A phenylalanine on a target helix lies between the two faces of this site, with more aromatic rings on one side and a loop leading into an aspartate-bearing strand on the other. The target is a bacterial polymerase beta nucleotidyltransferase domain-containing protein, possibly a single domain of it, and the binder is a nanobody. All structures and effects here come from computation, not experiment.

Target sequence: MISPDIRKTIMECAREFDVKAVWIFGSSLEDDSVAHDIDLAVEGISPELFFKFYARLFMALPKPVDLVDLSQDLPIASIIRAKGVSIYER

Starting nanobody: QVQLQESGGGLVQAGGSLRLSCAASGRTFTLNFMGWFRQAPGKEREFVAAVTVRYGVKYYADSVKGRFTISRDNAKNTVFLQMNSLKPEDTAVYYCAGLFRLKDFGYYYNRLYWGKGTQVTVSS

Co-folded model of the target and the binder:
Amino acid sequence: MISPDIRKTIMECAREFDVKAVWIFGSSLEDDSVAHDIDLAVEGISPELFFKFYARLFMALPKPVDLVDLSQDLPIASIIRAKGVSIYER
Amino acid sequence: QVQLQESGGGLVQAGGSLRLSCAASGRTFTLNFMGWFRQAPGKEREFVAAVTVRYGVKYYADSVKGRFTISRDNAKNTVFLQMNSLKPEDTAVYYCAGLFRLKDFGYYYNRLYWGKGTQVTVSS
């Protein structure tokens, strides 16, 4: 699972952008010491703000971020909802 | 430094097509996101299309869905924007941007880089 400092930074960014929810998934659900990327999904963000949110997280976090927008109709969305862990809800 | 080089812009009549390219080069990097943005005179820079690298998810602004297609050549760190059914409203400077992870002497850091832009002009 991701470190407390990383989690805090994600939650602060999520609050600033007033997103509905953020999940972690994929390798980020495992030991943080072996995960190369932070795998995140977001819900409740407009397309105009998605890049700004992604860039803010990317620049603020110590590992590369892979961000997926769950409001898009994507095949991976069902997997993330089933296997991911919510770390922020408004 | 990482450099982003756009190409493929120009003048085209309404209803026509253009294909933009953006190549990332320079020092060693890992790429997480590449995308296209545009700015018309007197307007803010707006999102057009993007692809995330790890999961290959493609995103489009509503104003371009169905007309523009983003694609990526993994081997060359190059992103393309196929623009069909062009309208005068698509006239803008188109910028490429990417989210990169870099390494300097054992220290990793994340950066956002922008290209210099390429002009697209759609005449009526």
């Amino acid at each position: 699972m991701i470190s407390p400092d990383i989690r805090k930074t994600i939650m602060e960014c999520a609050r600033e952008f007033d997103v509905k929810a953020v999940w972690i998934f994929g390798s980020s659900l495992e030991d943080d010491s072996v995960a190369h990327d932070i795998d995140l999904a977001v819900e409740g963000i407009s397309p105009e703000l998605f890049f700004k949110f992604y860039a803010r997280l990317f620049m603020a976090l110590p590992k590369p971020v892979d961000l997926v927008d769950l409001s898009q109709d994507l095949p991976i969305a069902s997997i993330i909802r089933a296997k991911g862990v919510s770390i922020y809800e408004r | 430094q990482v450099q982003l080089q756009e190409s493929g812009g120009g003048l085209v009549q309404a209803g026509g097509s253009l294909r933009l390219s953006c190549a990332a080069s320079g020092r060693t990097f890992t790429l997480n996101f590449m995308g296209w943005f545009r700015q018309a005179p007197g307007k803010e820079r707006e999102f057009v299309a993007a692809v995330t690298v790890r999961y290959g998810v493609k995103y489009y602004a509503d104003s371009v869905k169905g007309r523009f297609t983003i694609s990526r050549d993994n081997a060359k760190n190059t992103v393309f924007l196929q623009m069909n059914s062009l309208k005068p409203e698509d006239t803008a400077v188109y910028y490429c941007a990417g989210l990169f992870r870099l390494k300097d002497f054992g220290y990793y850091y994340n950066r956002l880089y922008w290209g210099k832009g390429t002009q697209v002009t759609v005449s009526s």

Numbering runs sequentially along each chain, not by an antibody scheme, and every mutation is in the binder. That central phenylalanine is target Phe58, flanked by Phe50, Phe51 and Tyr54 on one side and by Pro64 and Asp66 on the other. The starting design is the initial running best.

The first variant combines phenylalanine 33 to valine (CDR1), tyrosine 55 to arginine (CDR2) and leucine 99 to arginine (CDR3). Predicted affinity falls sharply, and no reliable pose emerges. Binder Phe33 and Leu99 had covered the target's aromatic helix, while Tyr55 had hydrogen-bonded to target Asp39. A charge against that greasy helix is one plausible cause.

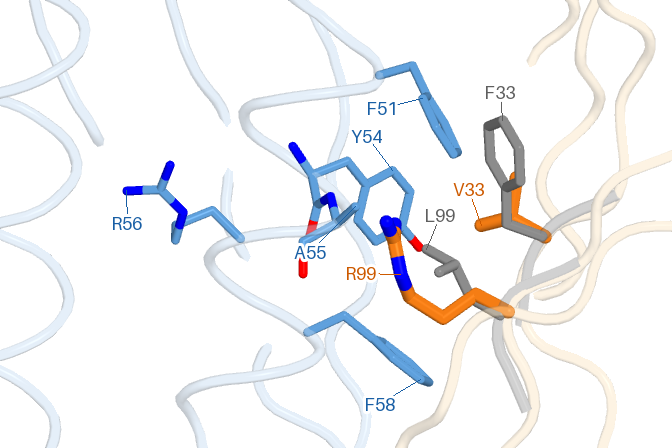
Leucine 99 to arginine and phenylalanine 33 to valine, overlaid on the earlier pose by target Phe51, Tyr54 and Phe58, with old side chains gray, new ones orange and target residues blue. Dashes in these pictures mark polar contacts in a single prediction; the text goes by what most predictions agree on, which may be fewer bonds.

Asparagine 32 to phenylalanine (CDR1) with arginine 111 to glutamate (CDR3) is predicted to be highly beneficial, and becomes the running best. Position 32 gives up hydrogen bonds to target Asp66 and the Val65 backbone, but its ring lies against Phe58, Pro64 and Asp66. Position 111 only grazes the target either way, so the added nonpolar packing is the likelier explanation, though it is not isolated.

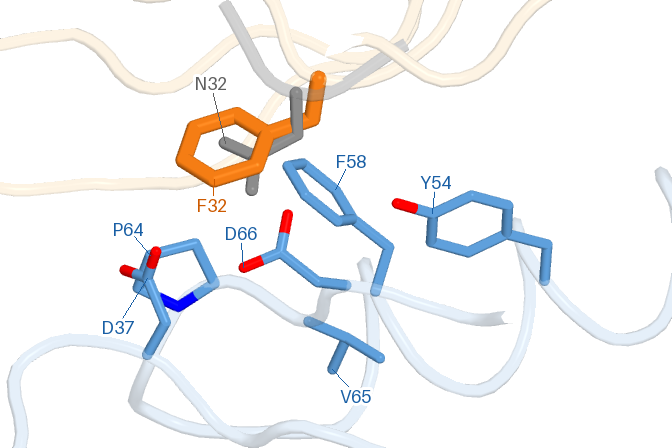
Asparagine 32 to phenylalanine beside target Phe58, Pro64 and Asp66.

With phenylalanine 32 to leucine, plus valine 57 to leucine and tyrosine 59 to phenylalanine in CDR2, the modelled interaction gets much weaker. Binder Leu32 no longer reaches target Asp66, and without its hydroxyl position 59 loses a hydrogen bond to the Asp69 backbone. Wider contact by binder Leu57 apparently cannot compensate.

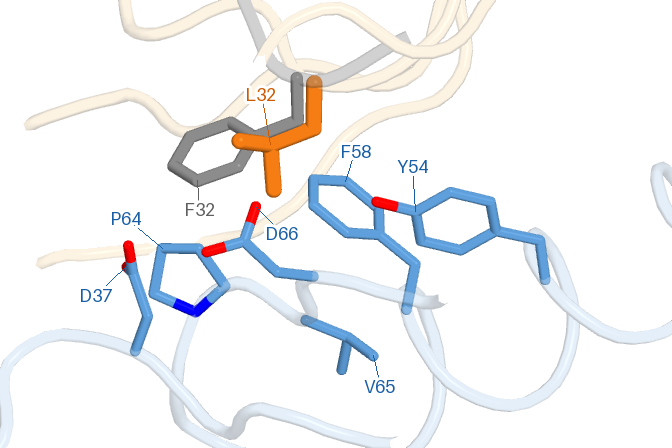
Phenylalanine 32 to leucine near target Phe58, Pro64 and Asp66.

Phenylalanine 33 to tyrosine, lysine 58 to asparagine (CDR2) and leucine 99 to valine together lower predicted affinity greatly. Binder Tyr33 adds contact with target Phe50, and position 58 was marginal already. The shorter Val99 keeps target Phe58 but loses Tyr54 and Ala55, which may leave the helix poorly covered.

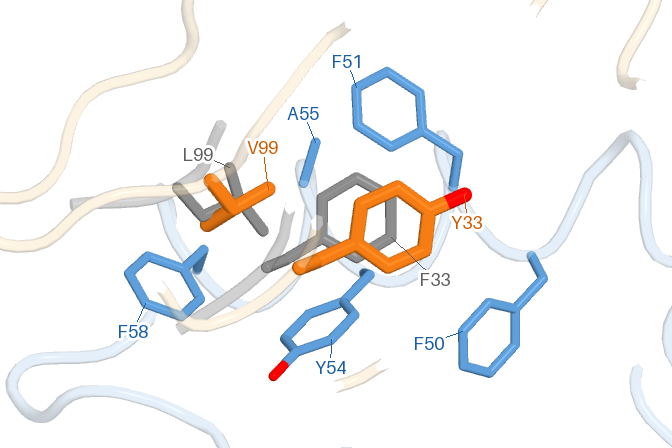
Phenylalanine 33 to tyrosine and leucine 99 to valine against target Phe50, Phe51, Tyr54 and Phe58.

For threonine 30 to arginine (CDR1) with lysine 58 to threonine, predicted affinity rises, and both are carried forward. Previously out of steady contact, position 30 now forms a salt bridge with target Asp37, which binder Arg54 releases. Thr58 only brushes target Gln72. A separate positive partner for this loop aspartate may explain the gain.

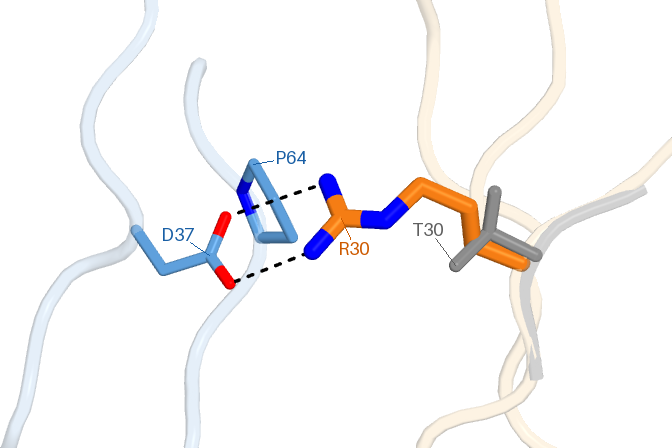
Threonine 30 to arginine with target Asp37 and Pro64.

The next variant carries threonine 52 to valine (CDR2), tyrosine 55 to isoleucine and leucine 99 to histidine, and is predicted to be strongly deleterious. Binder Val52 trades target Phe50 for Asp66, and Ile55 loses Phe25 and Ile76. His99 keeps the leucine's partners, but its polar ring may suit them less well.

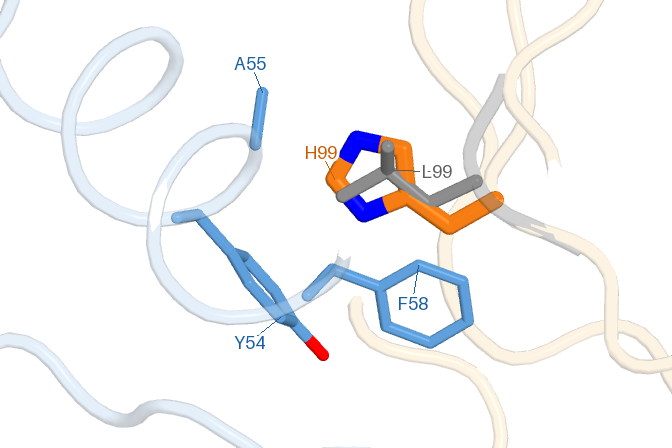
Leucine 99 to histidine facing target Tyr54, Ala55 and Phe58.

Pairing leucine 99 to asparagine with asparagine 110 to leucine, both in CDR3, makes the modelled interaction far weaker and leaves the pose uncertain. The swap probably mismatches both sites. Position 99 had faced nonpolar surface, whereas binder Asn110 had hydrogen-bonded to the target backbone at Phe58, Leu61 and Lys63, which a leucine side chain cannot do.

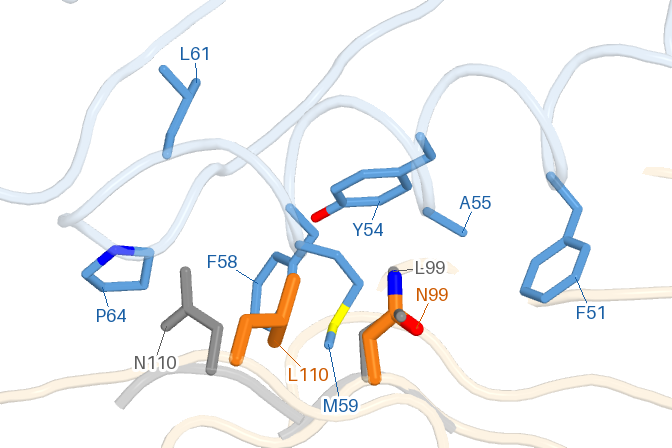
Asparagine 110 to leucine and leucine 99 to asparagine, overlaid on the earlier pose near target Tyr54, Phe58 and Leu61.

Phenylalanine 33 to leucine, valine 57 to serine and arginine 101 to tyrosine (CDR3) are jointly predicted to be beneficial, giving a new running best. Binder Leu33 keeps target Phe51 and Tyr54, Ser57 drops Leu74, and Tyr101 stays on Pro64 while losing a backbone hydrogen bond to Pro62. Binder Phe47 and Ala50 now meet target Phe51, and Phe32 reaches Val65, so the smaller residue 33 may let the surfaces settle together.

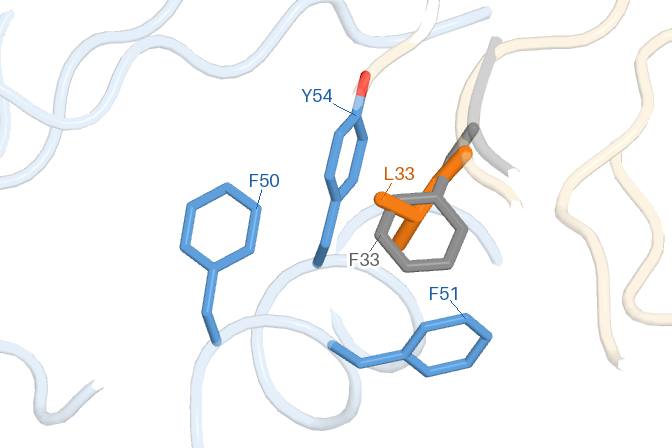
Phenylalanine 33 to leucine among target Phe50, Phe51 and Tyr54.

Predicted affinity drops steeply with glycine 35 to phenylalanine (CDR1) and tyrosine 59 to lysine. The new contacts look favorable and do not explain this: binder Lys59 forms a salt bridge with target Asp69, and Phe35 meets Phe51. Crowding is possible, since binder Ala50 loses its own contact with Phe51.

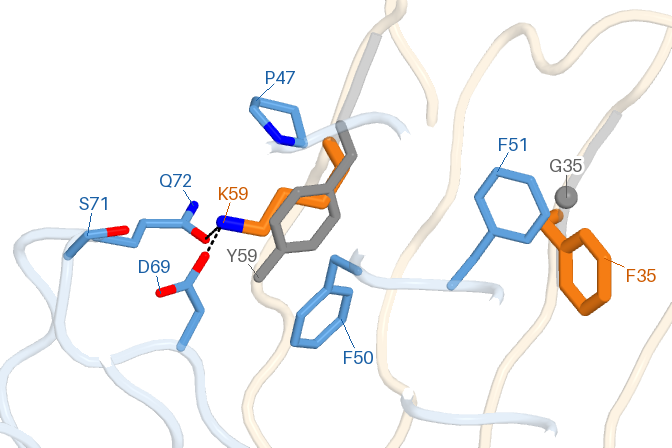
Tyrosine 59 to lysine and glycine 35 to phenylalanine near target Phe50, Phe51 and Asp69.

Methionine 34 to leucine (CDR1) with tyrosine 55 to isoleucine is predicted to be neutral, so the running best stays. Position 34 hardly meets the target, and binder Ile55 holds target Val68 and Leu74 while losing Ile76. An aromatic ring seems dispensable here.

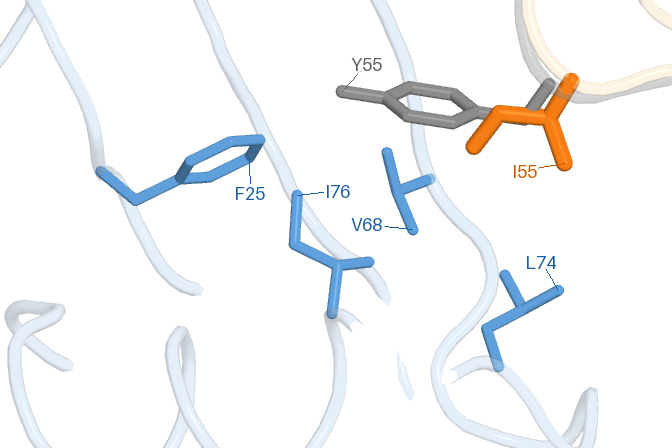
Tyrosine 55 to isoleucine by target Val68, Leu74 and Ile76.

Tyrosine 55 to phenylalanine plus tyrosine 101 to leucine leaves the modelled interaction about as strong, and is not kept. Binder Phe55 retains target Val68, Leu74 and Ile76, and Leu101 retains Pro64. Nonpolar contact seems sufficient at both, without the hydroxyls.

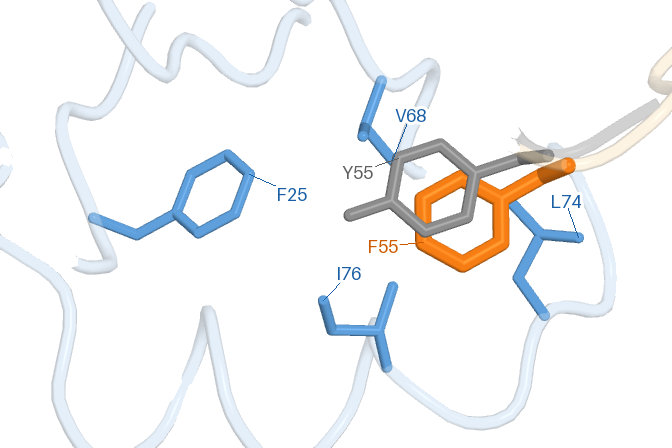
Tyrosine 55 to phenylalanine by target Val68, Leu74 and Ile76.

Valine 53 to isoleucine (CDR2) and tyrosine 107 to glycine (CDR3) barely move predicted affinity and are set aside. Neither position contacts the target steadily, before or after. The salt bridge from binder Arg54 to target Asp39 disappears at no evident cost.

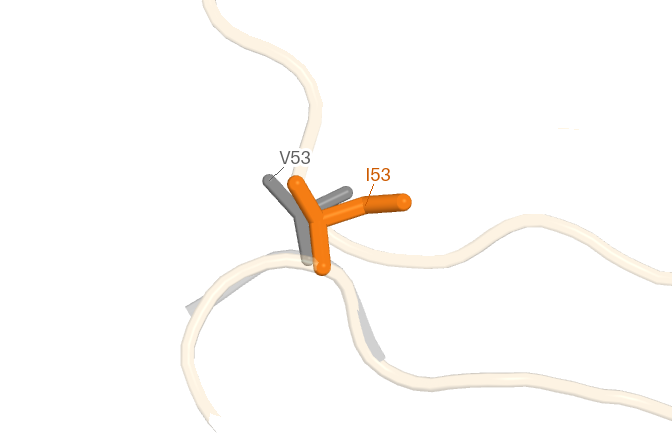
Valine 53 to isoleucine, with no target residue close enough to draw.

Tyrosine 59 to aspartate, leucine 99 to tyrosine and asparagine 110 to serine are predicted to be very deleterious together. Binder Asp59 sits near target Asp69, probably repelling it, and Ser110 loses the asparagine's backbone hydrogen bonds. Tyr99 exchanges target Tyr54 for Phe51. Any of these could contribute.

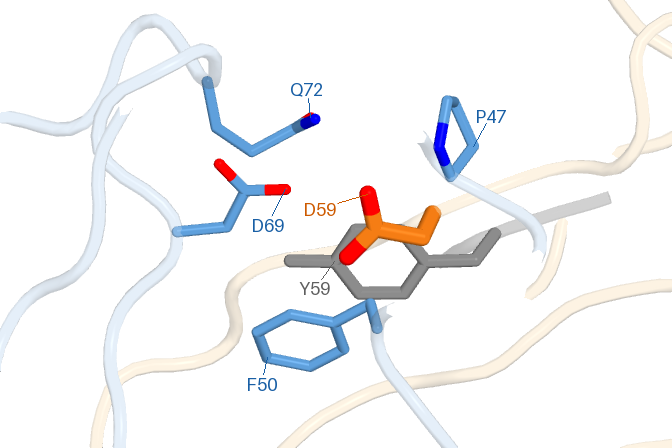
Tyrosine 59 to aspartate near target Pro47, Phe50 and Asp69.

When leucine 33 to tryptophan accompanies leucine 99 to tyrosine, predicted affinity plunges and no dependable pose is found. Both leucines had rested on the target helix, sharing Tyr54, and two large rings may not fit there.

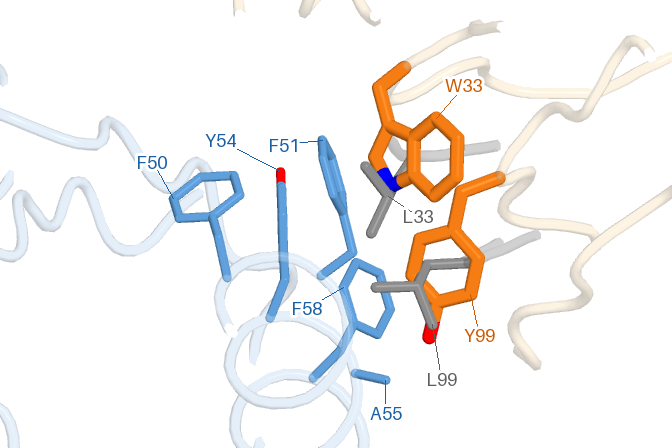
Leucine 99 to tyrosine and leucine 33 to tryptophan, overlaid on the earlier pose by target Phe51, Tyr54 and Phe58.

Two CDR3 mutations, leucine 102 to isoleucine and leucine 112 to glutamate, are predicted to be neutral and are not adopted. Position 102 makes no lasting contact. Binder Glu112 keeps target Met59 but loses Phe51, which several other binder residues cover, perhaps explaining the tolerance.

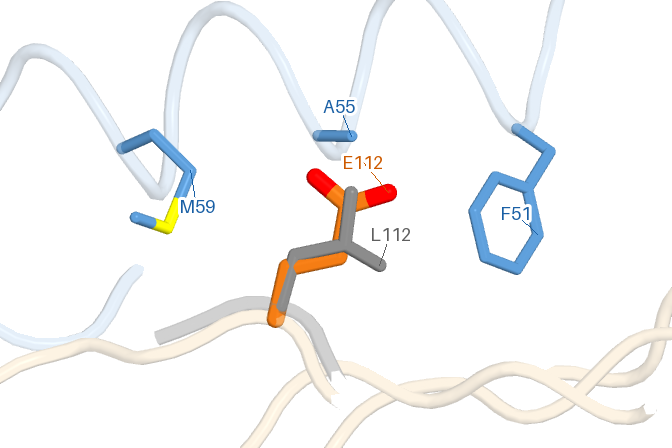
Leucine 112 to glutamate near target Phe51 and Met59.

The modelled interaction weakens greatly with phenylalanine 32 to aspartate, tyrosine 55 to phenylalanine and alanine 97 to phenylalanine (CDR3). Binder Asp32 loses target Pro64 and Val65 and brings a like charge close to Asp66. Phe55 was tolerated earlier, so suspicion falls on Asp32 or on the added bulk of Phe97 against target Phe51.

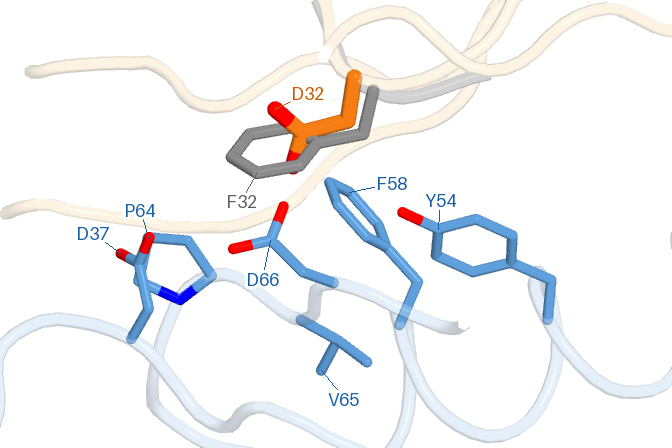
Phenylalanine 32 to aspartate beside target Phe58, Pro64 and Asp66.

Phenylalanine 32 to methionine with leucine 99 to serine brings a large fall in predicted affinity. Binder Met32 loses target Val65 and Asp66, and Ser99 loses Tyr54 and Ala55. Both still touch target Phe58, suggesting that the surface around it also needs filling.

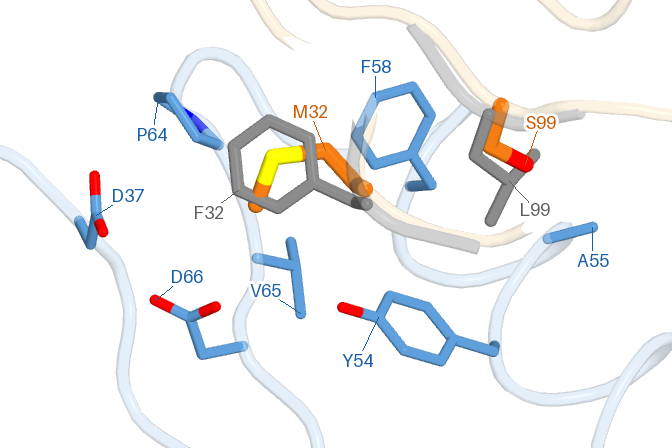
Phenylalanine 32 to methionine and leucine 99 to serine around target Tyr54, Phe58 and Asp66.

Tyrosine 59 to leucine with asparagine 110 to leucine is predicted to be severely deleterious. Binder Leu59 loses target Gln72 and the hydrogen bond to Asp69. Leu110 meets target Ala55 and Phe58 but forfeits the backbone hydrogen bonds. Added grease seems a poor substitute for these polar contacts.

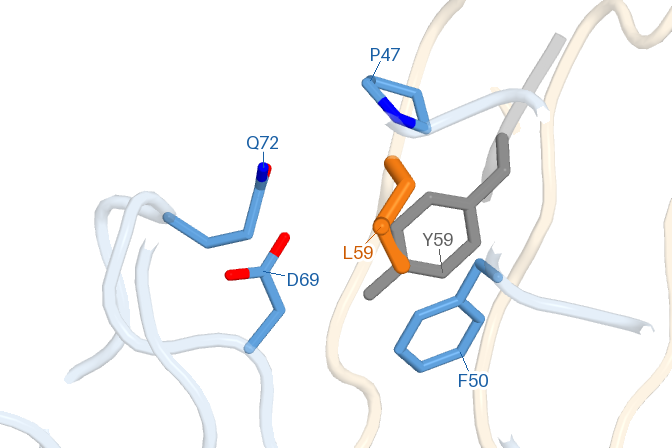
Tyrosine 59 to leucine near target Phe50, Asp69 and Gln72.

The overall best has a confidently modelled interface and far higher predicted affinity than the start. It carries the mutations to Arg30, Phe32, Leu33, Ser57, Thr58, Tyr101 and Glu111.

Final nanobody: QVQLQESGGGLVQAGGSLRLSCAASGRTFRLFLMGWFRQAPGKEREFVAAVTVRYGSTYYADSVKGRFTISRDNAKNTVFLQMNSLKPEDTAVYYCAGLFYLKDFGYYYNELYWGKGTQVTVSS

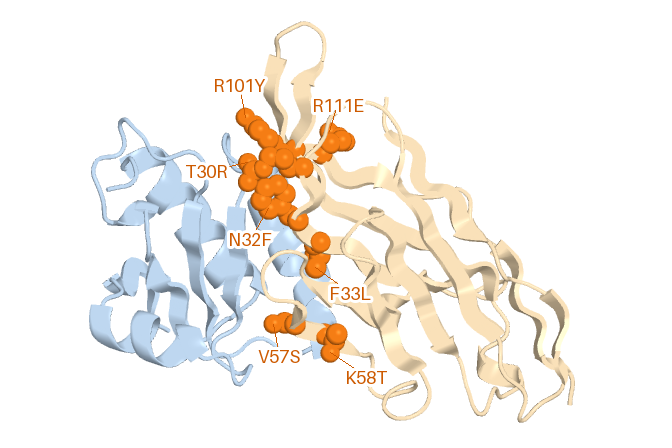
The whole final complex, with the target pale blue, the binder pale orange and side chains that differ from the start as orange spheres.

Since mutations always came in groups, the preferences at single positions are inferences. The predictions favor close nonpolar cover of the target helix: phenylalanine at binder position 32 spanning target Phe58 and Pro64, leucine at 33 on Phe51 and Tyr54, and leucine at 99 on Tyr54, Ala55 and Phe58. Around that core they favor binder Asn110 hydrogen-bonding to the target backbone, Tyr59 offering its ring to target Phe50 and its hydroxyl to Asp69, and arginines at 30 and 54 facing target Asp37, Asp39 and Asp66. Binder positions 55 and 101 accept other nonpolar side chains, and 112 tolerates glutamate. The predictions argue against acids beside target Asp66 or Asp69, extra bulk against Phe51, and replacing binder Phe32, Tyr59, Leu99 or Asn110.